Student: The target is a bacterial thioesterase domain-containing protein: MEQQDKFARLLGIKLEAASPGYARASLTVRPDMLNAVQVTQGGVTFTLADFAFAVASNSHGITSLALSTQLSFPGTSREGDRLIAEAREENSTKRTGLYTVEVRTAEGRLVGLFSGTVFRRSDLVADWMEKNADPGG

The starting binder is a nanobody, numbered sequentially along its chain: EVQLVESGGGLVQPGRSLTLSCAASGFAVSNYPVGWYRQAPGKQRELVAAINGGSTDYADSVKGRFTISRDNAKNSIYLQMNSLRPEDTALYYCARLIFAKGSYYPQYWGQGTQVTVSS

Co-folded model of the target and the binder:
């Protein structure tokens, strides 16, 4: 089965690393991703962060669905910048998870700060509970 | 630690069948999406089959010829490959996957087992 996230593919998003509660993804900003003043469209930064968030939040074998997301733009990026999103699990319970994603240029400049929450389906909660013993539910 | 060990590769003639096996440790194969990738010489790795809960998915190039299965008691994953073609020649990897946004992403890999289809 080929990758089904066609929008991620269109944007050239590459998954660089994934581990439990963590993901790193990247893309390179193209001319067709810019606004009229030659700055990266915020939707590009959002989509990259959201991709990393989805991978990190689904890394426990439990299907997790986004409840809410927020993105702040502390900086801008431009054509040719390589953007790197790193998603990290901040808190996890049997039914919820909280993640932050920092989007930085390759030089380390922060251009996006994303937070997201997920709801976890109960399909595999028992195995997760055995490993993590989290009373949050 | 998570480990995946593939076996069952070899040299076979076109039209023949082969079964690949993957012994998993450090996790239960019933609790995670799992699948098989392949990498032909000079090509990028591609997902050929995945199993997630009760659902299976296949690349178009192998539909009807390959079948993924798992044995929870043996903690093992299998790929039955029928009607093999020279273009199926590749290094085959077992993987534990993440399913997100309708797509599978590899989280852990095995070392691979070689399948060569040649007369």
């Amino acid at each position: 089965m080929e990758q089904q996230d066609k929008f991620a593919r269109l944007l050239g998003i590459k998954l660089e690393a994934a581990s439990p509660g963590y993901a790193r993804a990247s893309l390179t900003v193209r001319p067709d991703m810019l606004n009229a003043v030659q700055v990266t469209q915020g939707g590009v930064t959002f989509t990259l962060a959201d991709f990393a968030f989805a991978v990190a939040s689904n890394s426990h074998g439990i299907t997790s669905l986004a409840l809410s997301t927020q993105l702040s733009f502390p900086g801008t990026s431009r054509e040719g910048d390589r953007l790197i999103a790193e998603a990290r699990e901040e808190n996890s319970t049997k039914r919820t998870g909280l993640y932050t994603v920092e989007v930085r240029t390759a030089e380390g400049r922060l251009v996006g700060l994303f937070s997201g929450t997920v709801f976890r389906r109960s399909d595999l909660v028992a195995d997760w509970m055995e490993k993590n013993a989290d009373p949050g539910g | 630690e998570v480990q995946l060990v593939e076996s069952g590769g070899g040299l076979v003639q076109p039209g023949r069948s082969l079964t690949l096996s993957c012994a998993a440790s450090g996790f239960a194969v019933s609790n995670y999406p799992v699948g098989w990738y392949r990498q032909a010489p000079g090509k990028q790795r591609e997902l050929v089959a995945a199993i997630n809960g009760g659902s299976t998915d296949y690349a178009d190039s192998v539909k009807g010829r390959f079948t993924i299965s798992r044995d929870n008691a043996k903690n093992s994953i299998y790929l039955q490959m029928n009607s093999l073609r020279p273009e199926d020649t590749a290094l085959y990897y077992c993987a534990r996957l993440i399913f997100a946004k309708g797509s599978y992403y590899p989280q852990y890999w095995g070392q691979g087992t070689q399948v060569t289809v040649s007369s």

How does it sit?

Tutor: The structures and the effect of every mutation are predicted by computation, not measured. In the binder's CDR3, Ile98, Ala100 and Tyr105 cover a target patch including Leu15, Phe51, Ala54, Val55 and Asn58, while Lys101 forms a salt bridge with target Asp50. The binder's CDR1 meets target His60, Gly61 and Leu124, and its Leu47 and Asp57 rest against target Met1.

Student: What does mutating the binder's Ser103 to Tyr do?

Tutor: It comes out ahead in the prediction. Serine lies against target Gln3 and hydrogen-bonds to the backbone of Gln4 and Asp5; tyrosine lies along Glu2, Gln4 and Asp5. The pose shifts: binder Leu47 gains a backbone hydrogen bond to target Gln3, while binder Tyr104 leaves Met1 and binder Gln107 loses its hydrogen bond to target Ser59. A broad ring may suit this N-terminal stretch. This mutant becomes the template, the design that further mutations build on.

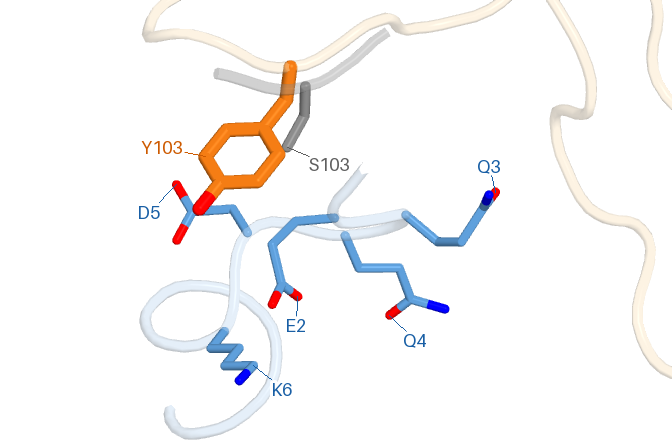
Ser103 to Tyr, with the old side chain gray, the new one orange and target residues Glu2 through Lys6 blue. In every panel, a dashed line is a polar contact in that particular model; a bond that most other predictions lack is treated as absent in the text.

Student: And Asp57 to Thr with Tyr103 to Glu?

Tutor: That mutant falls far behind and cannot be placed reliably. Glutamate may be repelled by target Glu2 and Asp5, though the two mutations aren't separated.

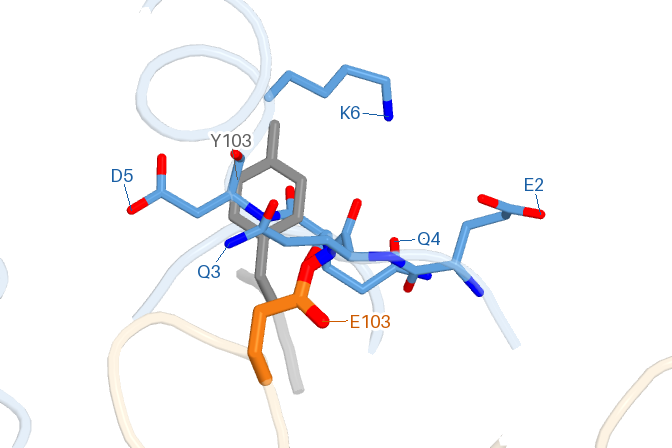
Tyr103 to Glu, beside target Glu2 through Lys6.

Student: What about Ser30 to Asn with Asp57 to Glu?

Tutor: The prediction is essentially unchanged, so the template stays. Position 30 in CDR1 has no lasting contact either way, and both acids at 57 in CDR2 rest against target Met1.

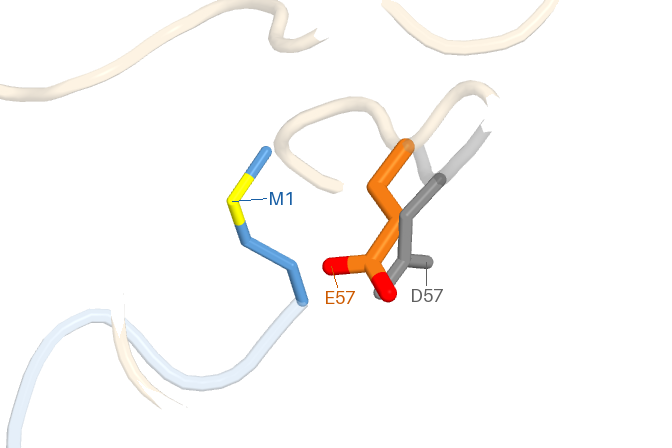
Asp57 to Glu, with target Met1.

Student: Asn31 to Glu together with Tyr103 to Asn?

Tutor: The predicted effect is strongly negative, leaving the pose uncertain. Binder Asn31 only grazes target His60 and Gly61, so I suspect the lost ring at 103, but either mutation could contribute.

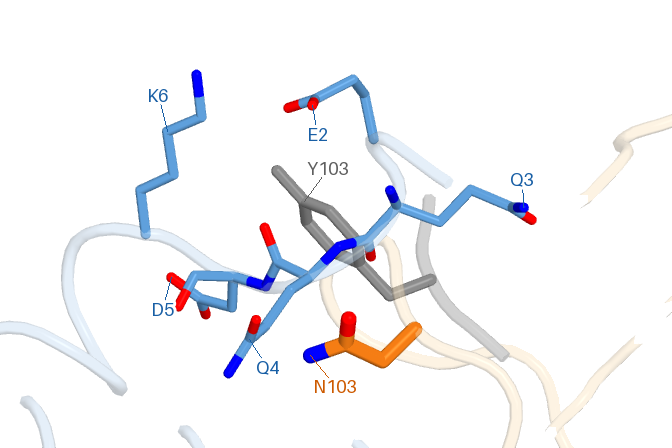
Tyr103 to Asn, near target Glu2 through Lys6.

Student: How do Tyr58 to Ser and Tyr105 to Ala fare?

Tutor: They are far inferior by the score, with no dependable placement. Binder Tyr58 hydrogen-bonds to target Met1 backbone to backbone, which serine could in principle do too. Alanine, however, cannot span target Leu15, Phe51 and Val55 as Tyr105 does, making that the likelier cause.

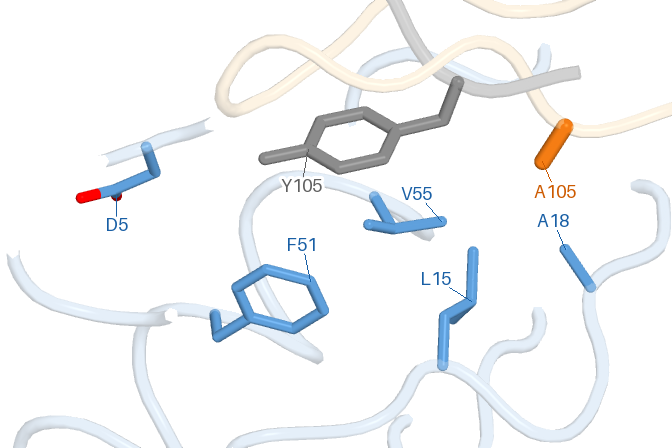
Tyr105 to Ala, with target Leu15, Phe51 and Val55.

Student: Asn52 to Gly?

Tutor: It comes out about level and isn't kept. This CDR2 asparagine has no consistent contact, whereas glycine brushes target Ala126. Binder Pro33, Ser55 and Phe99 also reach target Val125, Glu130 and Met129, respectively, so extra contacts need not bring a gain.

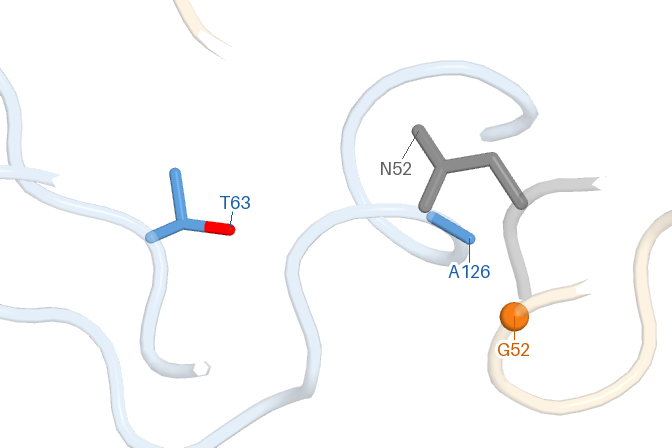
Asn52 to Gly, with target Thr63 and Ala126.

Student: Ala28 to Thr plus Pro106 to Ala?

Tutor: The predicted effect is neutral, and the template stands. Neither loop position engages the target consistently, before or after.

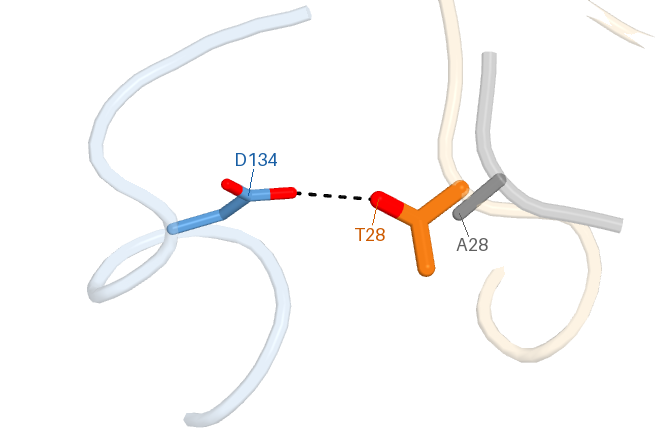
Ala28 to Thr, with target Asp134.

Student: What happens with Tyr103 to Lys?

Tutor: It is predicted to destabilize the complex greatly, and no trustworthy pose emerges. Lysine might seem a match for target Glu2 and Asp5, but opposite charge apparently cannot replace the ring's flat packing surface.

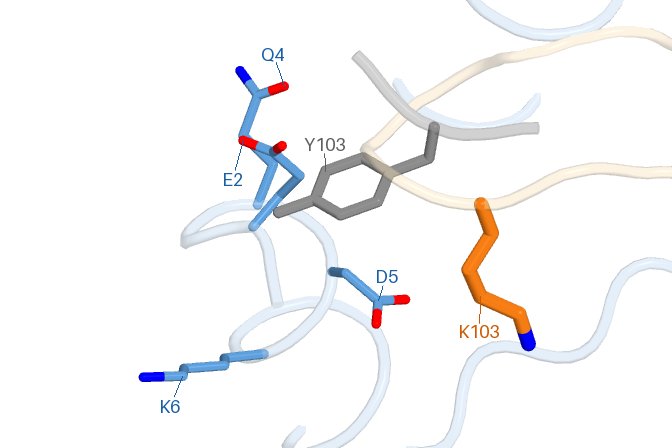
Tyr103 to Lys, beside target Glu2, Gln4, Asp5 and Lys6.

Student: And Ile98 to Leu?

Tutor: It comes out far behind, without a reliable pose. Isoleucine sits against target Val55, Asn58 and Ser59. Leucine has the same size but branches farther from the backbone, so shape probably matters here beyond hydrophobicity.

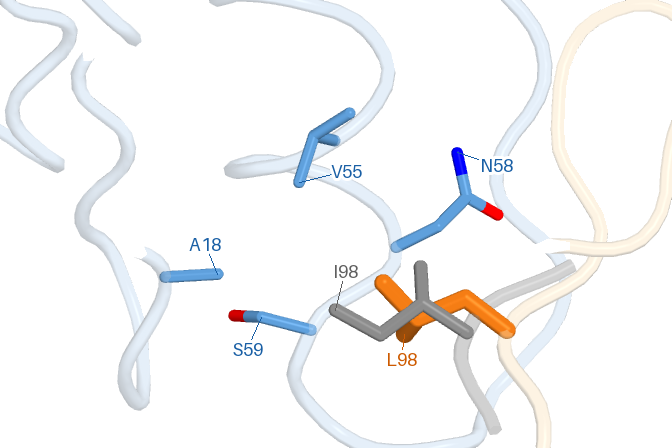
Ile98 to Leu, with target Ala18, Val55, Asn58 and Ser59.

Student: Asp57 to Ser?

Tutor: It roughly ties with the template and isn't adopted. Contact with target Met1 dwindles to a light touch, suggesting that neither this packing nor the charge contributes much.

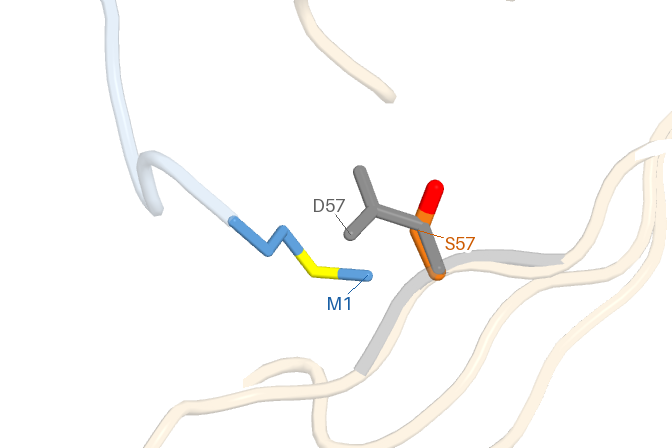
Asp57 to Ser, beside target Met1.

Student: What does Ala100 to Val do?

Tutor: It is inferior by the score. Valine still meets target Ala54 and Asn58, and binder Gln107 regains its hydrogen bond to Ser59, but binder Ile98 and Lys101 lose their packing against target Val55 and Ala54, respectively. The added bulk may lever its neighbours off the helix.

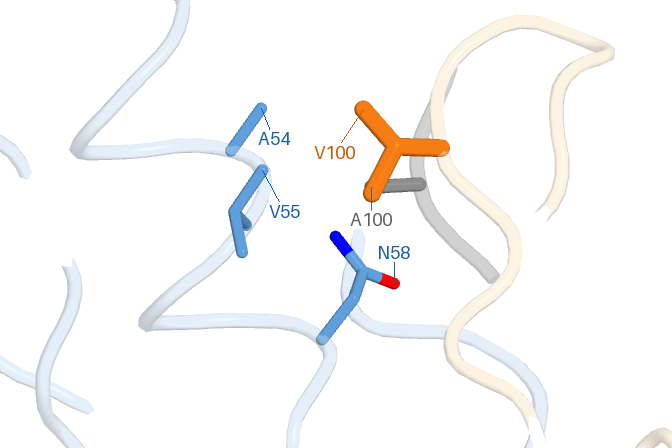
Ala100 to Val, with target Ala54, Val55 and Asn58.

Student: Phe99 to His combined with Tyr105 to Leu?

Tutor: The pair lands far behind, its placement unresolved. Binder Phe99 only skims target Asn58, whereas Tyr105 covers the hydrophobic patch. Leucine may be a poor substitute for that ring, though His99 could share the blame.

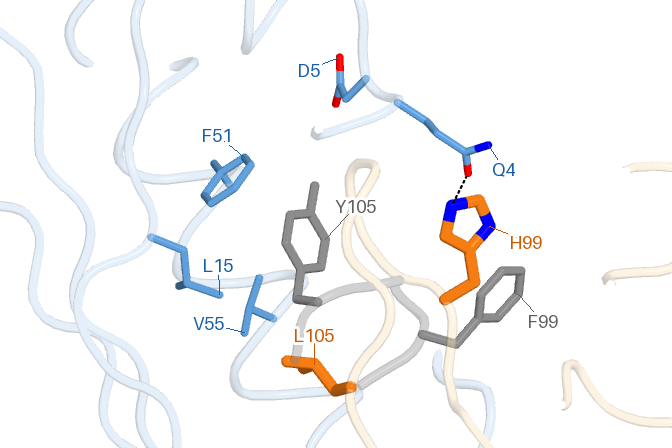
Tyr105 to Leu and Phe99 to His, with target Leu15, Phe51 and Val55.

Student: And Phe99 to Ala with Ala100 to Val?

Tutor: The predicted effect is severely negative, with no settled pose. Valine alone is already unfavorable against the target helix. The further drop suggests Phe99 matters despite its slight contact, perhaps by supporting the shape of CDR3.

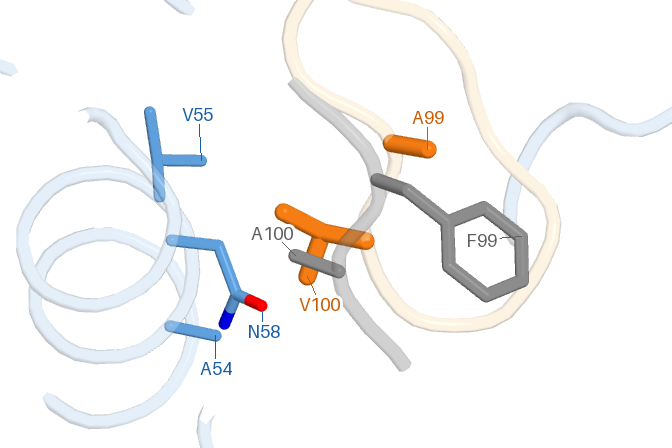
Ala100 to Val and Phe99 to Ala, near target Ala54, Val55 and Asn58.

Student: Tyr58 to Arg plus Arg96 to Ile?

Tutor: They are predicted to destabilize the complex badly, leaving its arrangement in doubt. In the template, Tyr58 bonds to target Met1 through its backbone and Arg96 just brushes target Ser59. Those contacts don't explain so large a loss.

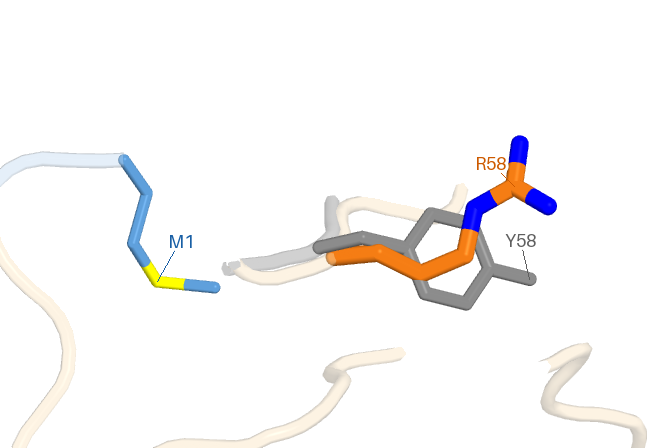
Tyr58 to Arg beside target Met1, with the mutant laid onto the template's pose.

Student: How about Asn31 to Ser with Gln107 to Met?

Tutor: This mutant comes out far ahead and becomes the template. Gln107 only grazes target Ala18, Ser19, Pro20 and Ser59, while methionine settles against the last three. Binder Ser31 stays peripheral, brushing target Gly61. A flexible nonpolar chain against the proline ring plausibly explains the gain, although the mutations come together.

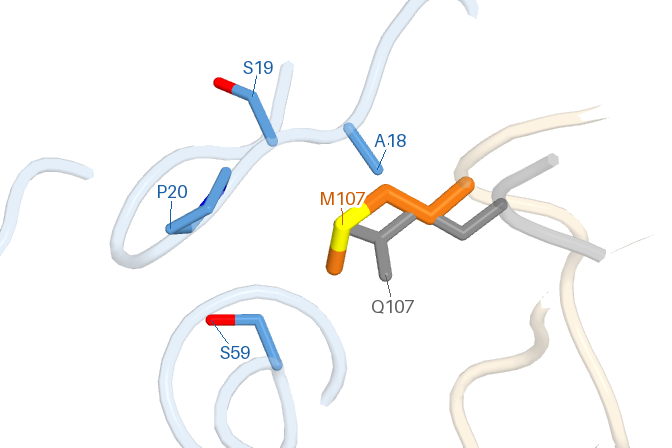
Gln107 to Met, with target Ala18, Ser19, Pro20 and Ser59.

Student: On that template, what about Tyr103 to Gln?

Tutor: It is far inferior by the score. Glutamine contacts target Gln3 and Gln4 and hydrogen-bonds to the backbone of Gln4 and Asp5, much as serine does. Binder Met107 additionally reaches target Ala18, but the contact with target Glu2 disappears, as does binder Leu47's bond to Gln3. These new hydrogen bonds seem not to make up for the ring.

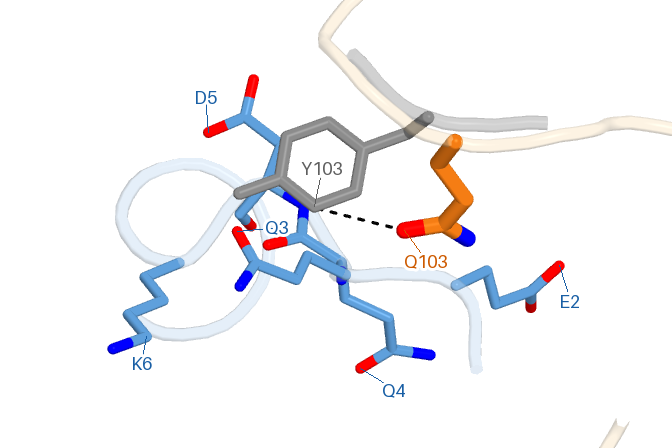
Tyr103 to Gln, beside target Glu2 through Lys6.

Student: Asp57 to Asn with Met107 to Gln?

Tutor: The predicted effect is strongly negative. Asn57 still rests on target Met1, joined by binder Tyr104, but Gln107 again only skims the site around target Pro20. Since Ser31 remains and position 57 tolerates glutamate and serine, losing methionine is the probable cause.

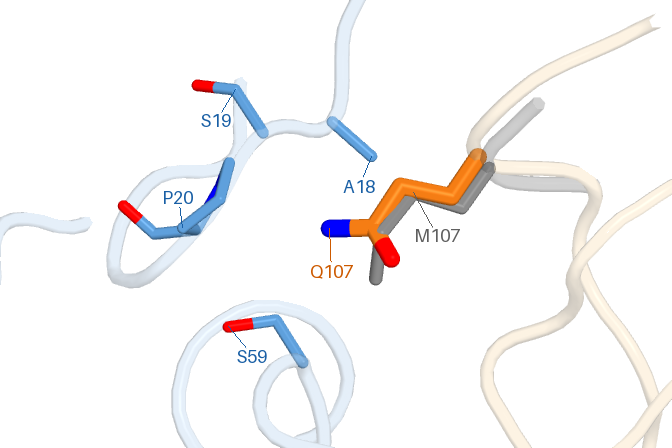
Met107 to Gln, with target Ala18, Ser19, Pro20 and Ser59.

Student: And Lys101 to Trp with Met107 to Gln?

Tutor: That mutant falls far behind. Tryptophan touches target Asp5, Ala8, Thr47, Asp50 and Phe51 but gives up the salt bridge. Binder Ala100 trades target Asn58 for Val55, and binder Asp57 and Tyr58 let go of Met1. Packing at 107 also fades, so tryptophan's own effect is unclear.

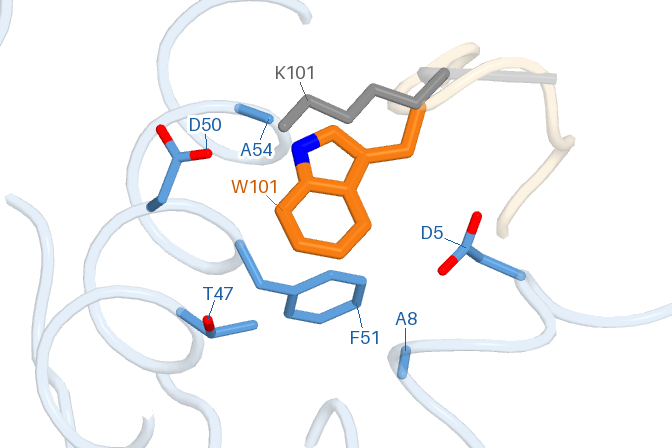
Lys101 to Trp, among target Asp5, Ala8, Thr47, Asp50, Phe51 and Ala54.

Student: Which design is best overall?

Tutor: The one carrying Asn31 to Ser, Ser103 to Tyr and Gln107 to Met. It comes out far ahead of the start, with a confidently predicted interface: EVQLVESGGGLVQPGRSLTLSCAASGFAVSSYPVGWYRQAPGKQRELVAAINGGSTDYADSVKGRFTISRDNAKNSIYLQMNSLRPEDTALYYCARLIFAKGYYYPMYWGQGTQVTVSS

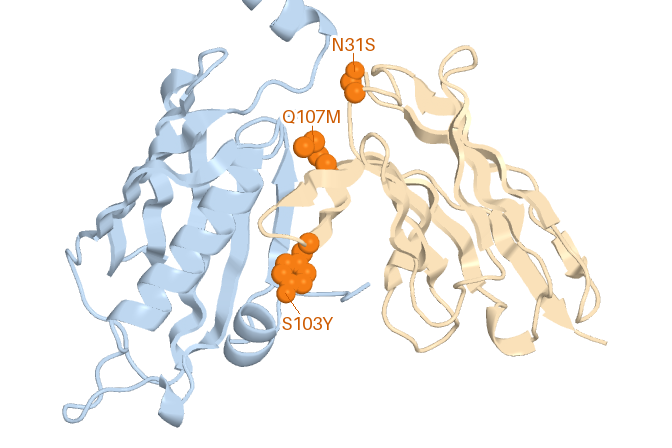
The final complex, with the target pale blue, the binder pale orange and side chains that differ from the start as orange spheres.

Student: So what does this target want from a binder?

Tutor: The predictions favor an interface carried by a closely fitting CDR3. Single mutations support tyrosine at 103 along the target's N-terminus, isoleucine at 98 against target Val55, Asn58 and Ser59, and a small alanine at 100 against the helix.

Paired mutations suggest, less firmly, methionine at 107 beside target Pro20, an aromatic ring at 105 over target Leu15, Phe51 and Val55, and keeping Phe99. Binder Lys101 complements target Asp50, though its contribution is never isolated. Binder positions 28, 30, 52, 57 and 106 show some tolerance.

The predictions argue against trading the ring at 103 for a flexible polar or charged side chain, moving the branch at 98, enlarging 100 and, probably, shrinking 105 or returning 107 to glutamine.